# Side-chain replacements in a minibinder against an InsJ-like helix-turn-helix protein

Our target was the insertion element IS150 protein InsJ-like helix-turn-helix domain-containing protein from Bacillota.

Target sequence: MDIGRTTTFDERVSVVEDCIANDHNYAVMAKKHKVSYQQVYTWVKKYEKNGVEALKDHRGRTKPVEEMSELEKLRYENRMLKAEKLQQQMEIDFLKKSKR

Starting minibinder: SQAERDEELAYELEIQVAENLKVESPDVFDAMLDVMEDVNDNPEITTAEVAALFDDALALAKAKGVSPETRRKMRRLQVLLIRRVARRQ

In silico complex, binder last:
Amino acid sequence: MDIGRTTTFDERVSVVEDCIANDHNYAVMAKKHKVSYQQVYTWVKKYEKNGVEALKDHRGRTKPVEEMSELEKLRYENRMLKAEKLQQQMEIDFLKKSKR
Amino acid sequence: SQAERDEELAYELEIQVAENLKVESPDVFDAMLDVMEDVNDNPEITTAEVAALFDDALALAKAKGVSPETRRKMRRLQVLLIRRVARRQ
Repeated sequence: MDIGRTTTFDERVSVVEDCIANDHNYAVMAKKHKVSYQQVYTWVKKYEKNGVEALKDHRGRTKPVEEMSELEKLRYENRMLKAEKLQQQMEIDFLKKSKR
Repeated sequence: SQAERDEELAYELEIQVAENLKVESPDVFDAMLDVMEDVNDNPEITTAEVAALFDDALALAKAKGVSPETRRKMRRLQVLLIRRVARRQ
């Protein structure tokens, strides 16, 4: 089973309740439930902020629509910047080979 | 199978990396949460995107003084996740 696997609402609720009952031990919960550390951590934080309703959307949507729109912009910008950095690094490497 | 062994190791490495980063650098810990969310929630992610996300997190980790041990584990996790994505293609 792949790390970061798709989960159901009922699984996410069970993992969160188990994690809170076990002193927020994210590592133990990730091992026990065979989910990624990131998933457990994010689900617990969503639950503590917004309650059980926040767990119905498992695809990383933790925020109201307004906040999610801003988050999507930041993630988009971050991906564009990373792609630009990679392209620039490739150009730098090419120029270094050309001068040698 | 190799795929199953890769996933077992990736699973353990993510936990070790997260626990180490929580102590060593909250900034890098937060960056790694974002990396893993992108990998876990985007079934169309490419090997180049995984590589770039991890390279950026590793650069931040070096700048923030994260231990070489933890940075090696991040690199190993990167390799395993690139191999996972390559198997899908």

Every structure here was computed, and every binding outcome was judged from those models rather than measured.

## Glu12Lys, Glu14Ser and Phe29Asp

With Glu12Lys, Glu14Ser and Phe29Asp, computed binding fell sharply, and the candidate could not be placed reliably. Binder Glu14 had hydrogen-bonded to the backbone of target Tyr37 and Gln38, while binder Phe29 had rested against the target's Tyr37 and Tyr41. Serine may have been too short and aspartate too polar for those jobs, although we could not separate the effects.

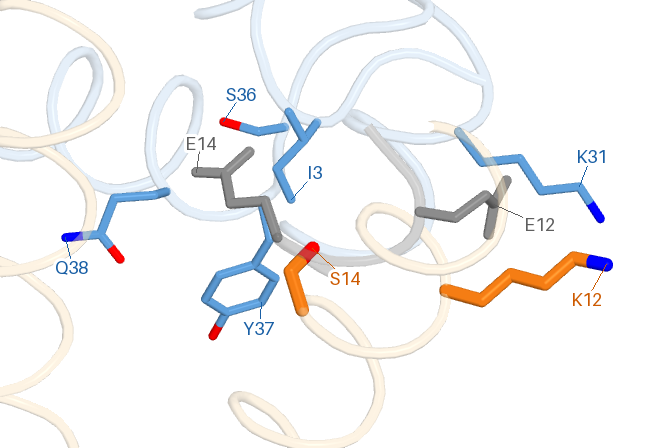
Glu14Ser and Glu12Lys near target Ile3, Lys31, Ser36, Tyr37 and Gln38, with old side chains gray, new ones orange and target residues blue. In every panel, a dashed line is a polar contact in that particular model; the text follows the consensus of the predictions, so the two can differ.

## Glu19Arg

On its own, Glu19Arg was predicted to be strongly deleterious. The binder's glutamate had lain against target Tyr37 and hydrogen-bonded to it. Arginine gave no dependable binding geometry, perhaps because this longer, positive side chain could not accept that bond.

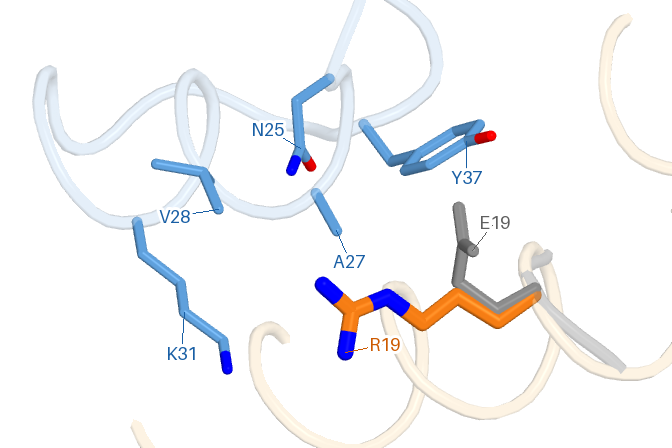
Glu19Arg overlaid on the earlier pose, near target Ala27, Lys31 and Tyr37.

## Ala18Phe

The modelled interface improved greatly with Ala18Phe. In the binder's first helix, alanine had reached only target Tyr37, whereas phenylalanine also met target Gln38. The ring probably buried surface that a methyl group left uncovered. This candidate became the parent sequence.

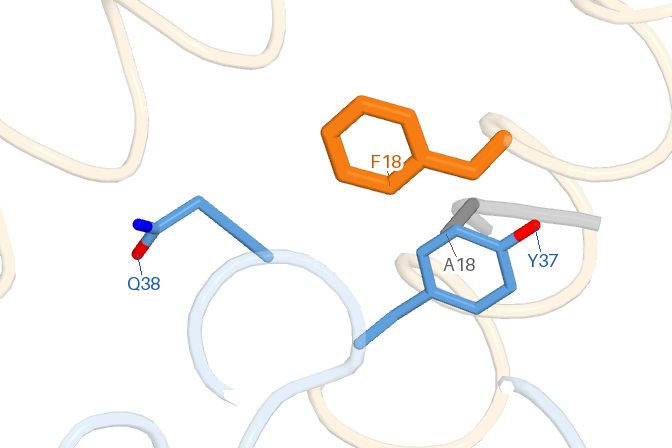
Ala18Phe beside target Tyr37 and Gln38.

## Ile15Met, Phe18Tyr and Leu33Asn

Combining Ile15Met, Phe18Tyr and Leu33Asn was predicted to be very damaging. Binder Ile15 had nestled among target Ala27, Ala30, Lys31 and Tyr37, and binder Phe18 and Leu33 had both contacted target Gln38. Added flexibility or polarity may have spoiled this packing, but the model was too uncertain to show how.

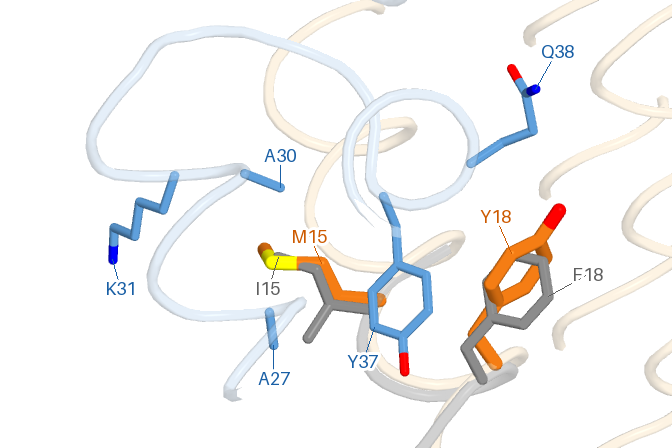
Ile15Met and Phe18Tyr with target Ala27, Ala30, Lys31, Tyr37 and Gln38.

## Ile15Phe, Ala48Val and Ala52Gly

Computed binding dropped steeply under Ile15Phe, Ala48Val and Ala52Gly. Binder Phe15 kept target Ala27 and Tyr37 but lost Ala30 and Lys31, suggesting a poorer fit than isoleucine's. The third-helix replacements also gave up contacts with target Gln87 and Ala83, so the blame could have been shared.

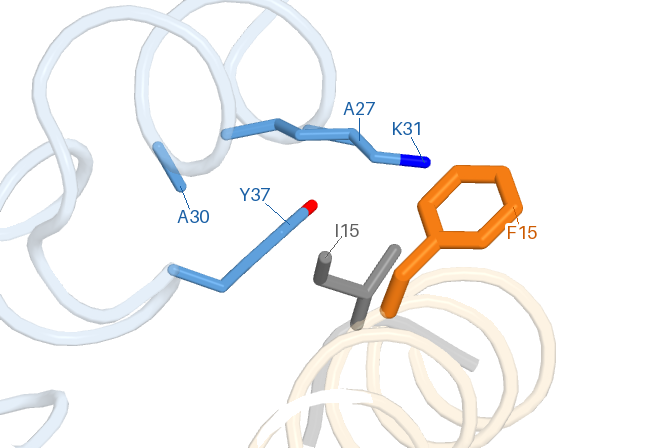
Ile15Phe against target Ala27, Ala30, Lys31 and Tyr37.

## Glu14Gly, Phe29Met and Ala48Val

Next came Glu14Gly, Phe29Met and Ala48Val, and the modelled interface deteriorated badly. No credible complex emerged. Glycine removed the binder side chain that had reached the backbone of target Tyr37 and Gln38, and methionine took a ring away from the target's tyrosines. Either loss could have mattered.

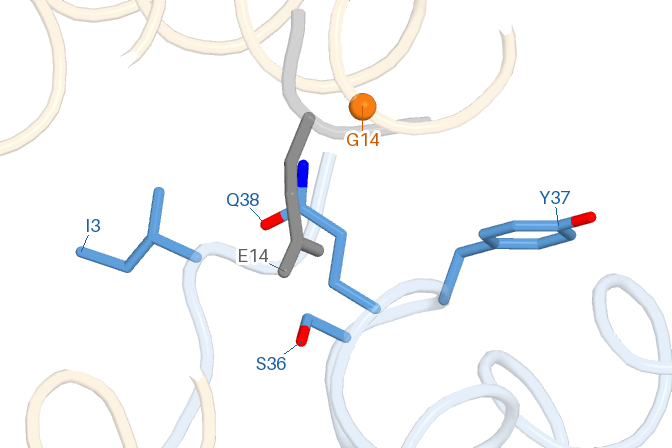
Glu14Gly near target Ile3, Ser36, Tyr37 and Gln38.

## Ala31Gln

Ala31Gln was predicted to be neutral. Neither side chain at this second-helix position made lasting contact with the target, and we kept the parent sequence.

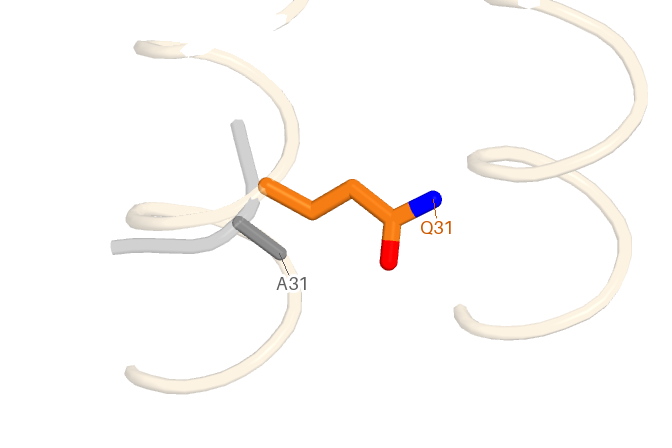
Ala31Gln, with no target residue near enough to draw.

## Glu14Gln, Leu33Trp and Leu53Ile

The candidate carrying Glu14Gln, Leu33Trp and Leu53Ile showed a large fall in computed binding. Its placement was unreliable, leaving us to infer why. Glutamine lacked the charge that may have strengthened binder Glu14's hydrogen bonds, and tryptophan may have crowded target Gln38 and Tyr41. Binder Leu53 had also touched target Arg79.

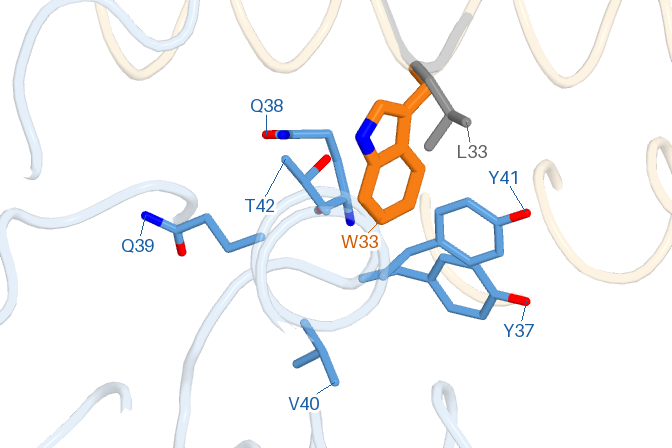
Leu33Trp overlaid on the earlier pose, near target Gln38, Tyr41 and Thr42.

## Leu33Phe, Met36Leu and Arg84Gln

Together, Leu33Phe, Met36Leu and Arg84Gln were predicted to be highly deleterious. Binder Phe33 added a contact with target Thr42, and binder Leu36 still met target Gln38. However, binder positions 84 and 7 both lost hydrogen bonds to the backbone of target Ile3. New contacts, including a bond from binder Glu7 to target Met1, apparently did not compensate.

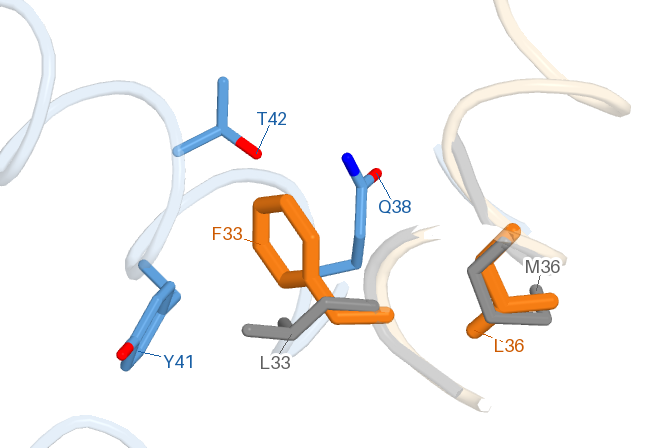
Leu33Phe and Met36Leu near target Gln38, Tyr41 and Thr42, with the old binder superposed on the new pose.

## Tyr11Phe

Computed binding was essentially unchanged by Tyr11Phe. The binder's tyrosine had hydrogen-bonded to the backbone of target Asp2 and Lys34. Without the hydroxyl, the binder shifted and the ring settled against target Ala30, Lys31 and Lys34. Those bonds thus seemed dispensable, but the replacement was not retained.

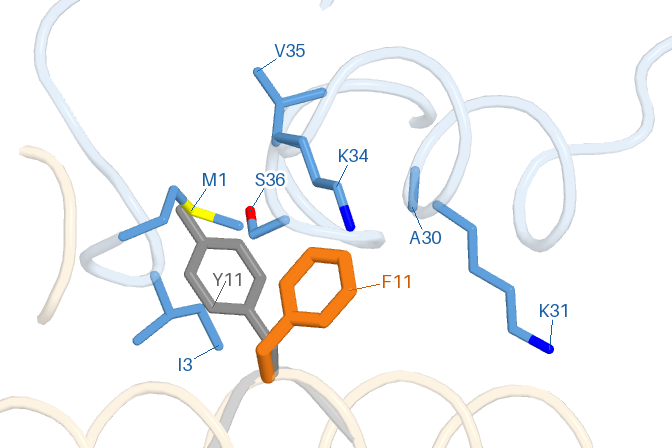
Tyr11Phe among target Ile3, Ala30, Lys31 and Lys34, with the old binder superposed on the new pose.

## Ala10Ile, Tyr11Leu and Asp41Glu

The trio Ala10Ile, Tyr11Leu and Asp41Glu was predicted to be advantageous. Binder Leu11 fitted against target Ile3, Ala30 and Lys31, while binder Ile10 and Glu41 only grazed the target. As the binder repositioned, its Glu14 gained a hydrogen bond to target Ser36, and its Arg84 a salt bridge to target Asp2.

The compact leucine may have allowed this seating, though no replacement was tested alone. All three passed into the new parent sequence.

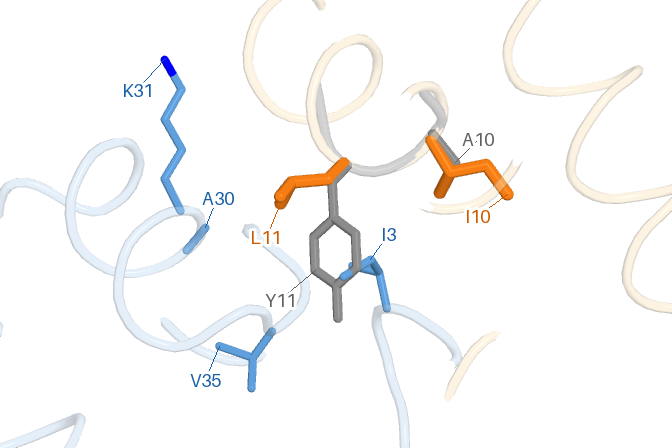
Tyr11Leu and Ala10Ile near target Ile3, Ala30 and Lys31, with the old binder superposed on the new pose.

## Leu33Ile, Glu41Asp and Gln89Lys

Leu33Ile, Glu41Asp and Gln89Lys were predicted to be tolerated. Binder Ile33, similar in size to leucine, preserved the packing on target Gln38 and Tyr41. In a shifted pose, binder Asp41 reached target Arg59, while binder Phe18 lost target Gln38. Position 89 remained out of contact, and the parent sequence stood.

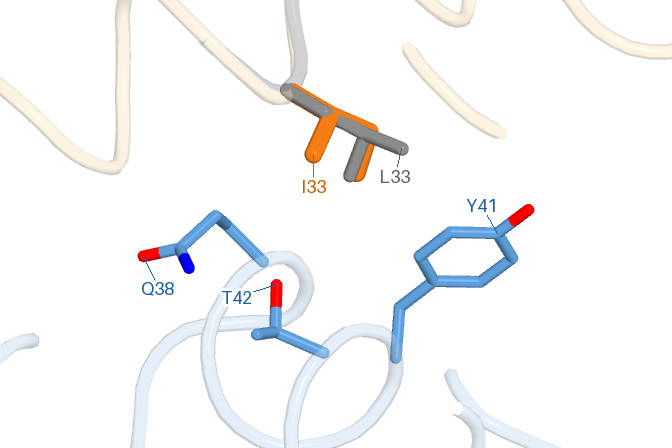
Leu33Ile beside target Gln38, Tyr41 and Thr42, with the old binder superposed on the new pose.

## Glu7Gln

With Glu7Gln, the modelled interface neither improved nor deteriorated appreciably. Glutamine removed a negative charge near target Asp2 and kept the hydrogen bond to target Ile3's backbone. But binder Arg84 lost its salt bridge to that aspartate, possibly cancelling any gain. We stayed with glutamate.

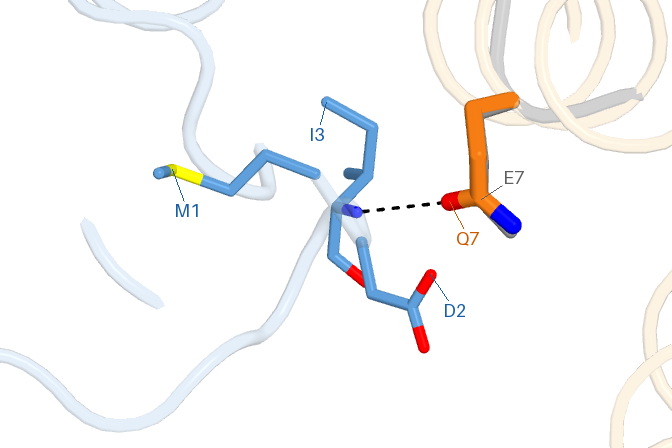
Glu7Gln beside target Met1, Asp2 and Ile3, with the old binder superposed on the new pose.

## Leu11Tyr, Arg87Phe and Gln89Lys

When Leu11Tyr accompanied Arg87Phe and Gln89Lys, computed binding went down substantially. Binder Tyr11 kept leucine's partners and even hydrogen-bonded to the backbone of target Lys31. Yet the binder moved, its Glu12 losing a salt bridge to target Lys31 and its Glu14 the bond to target Ser36. Positions 87 and 89 made no persistent target contact, making tyrosine a plausible but unproven cause.

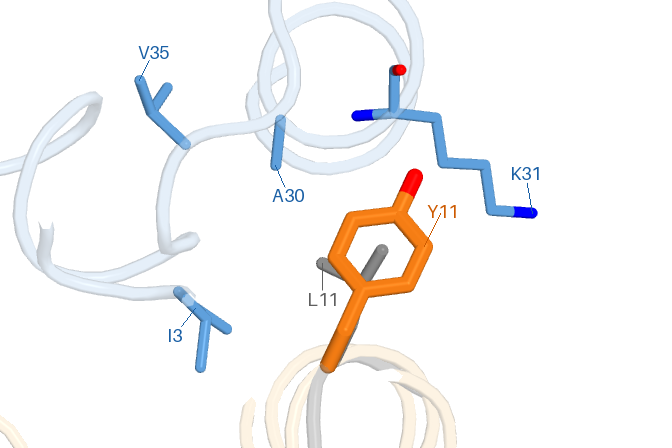
Leu11Tyr near target Ile3, Ala30 and Lys31, with the old binder superposed on the new pose.

## Ala86Tyr

For Ala86Tyr, the predicted effect was neutral. The pose moved, but neither residue at this fourth-helix site engaged the target consistently, and alanine stayed.

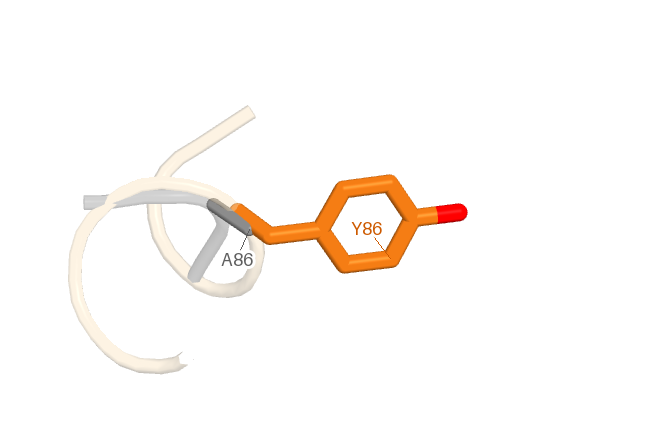
Ala86Tyr, with the old binder superposed on the new pose and no target residue within drawing range.

## Glu12Lys

By itself, Glu12Lys left computed binding about level. The binder shifted and lost its salt bridge to target Lys31, which apparently contributed little. This suggested that the very first candidate had suffered mainly from its other replacements, although its parent sequence differed. The lysine was not adopted.

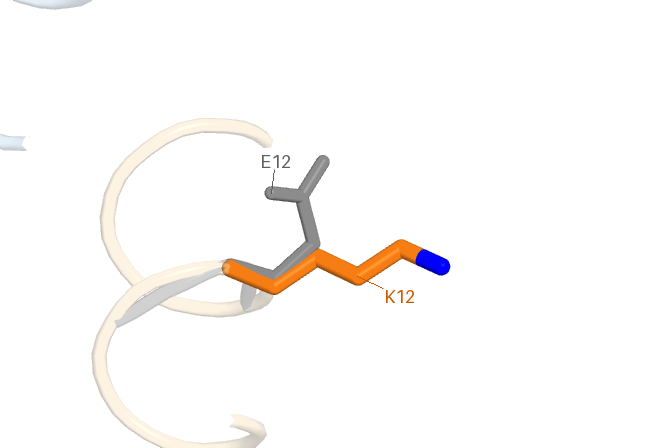
Glu12Lys, with the old binder superposed on the new pose and no target residue close enough to show.

## What this target asked of a binder

The best design carried Ala10Ile, Tyr11Leu, Ala18Phe and Asp41Glu. Its interface was modelled with confidence, and its predicted binding was far better than at the start.

Final minibinder: SQAERDEELILELEIQVFENLKVESPDVFDAMLDVMEDVNENPEITTAEVAALFDDALALAKAKGVSPETRRKMRRLQVLLIRRVARRQ

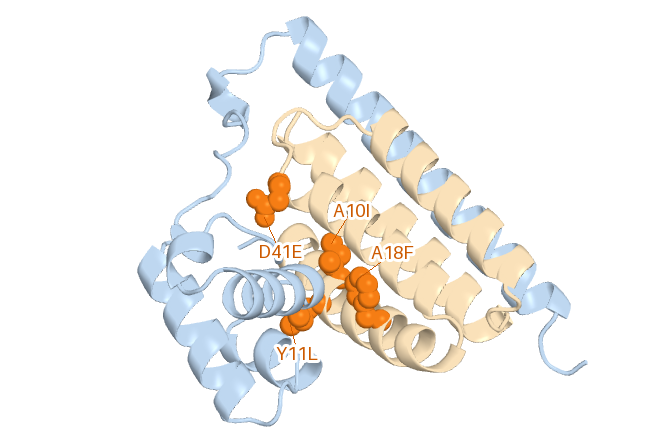
The final complex, with the target pale blue, the binder pale orange and side chains differing from the start as orange spheres.

The predictions favored hydrophobic cover around target Tyr37, Gln38 and Tyr41. Phenylalanine at binder position 18 gave the clearest gain, alongside Phe29, Met36 and leucine or isoleucine at 33. Against target Ala30 and Lys31, the preferred design placed branched aliphatic residues, the binder's Leu11 and Ile15.

They also favored keeping the polar anchors. Binder Glu14 bonded to target Ser36 and the adjoining backbone, and binder Glu19 to target Tyr37. Binder Asn40, never varied, bonded to target Ser36 and Gln38. Near the target's amino terminus, binder Arg84 and Arg88 paired with Asp2, while Arg84 and Glu7 held the backbone of target Ile3.

The models argued most directly against arginine at binder position 19. They also disfavored replacing Glu14, Ile15, Phe29 or Arg84, or putting an aromatic or polar residue at 33, though that evidence came only from combined replacements. Changes at binder positions 31 and 86, away from the interface, offered no predicted benefit.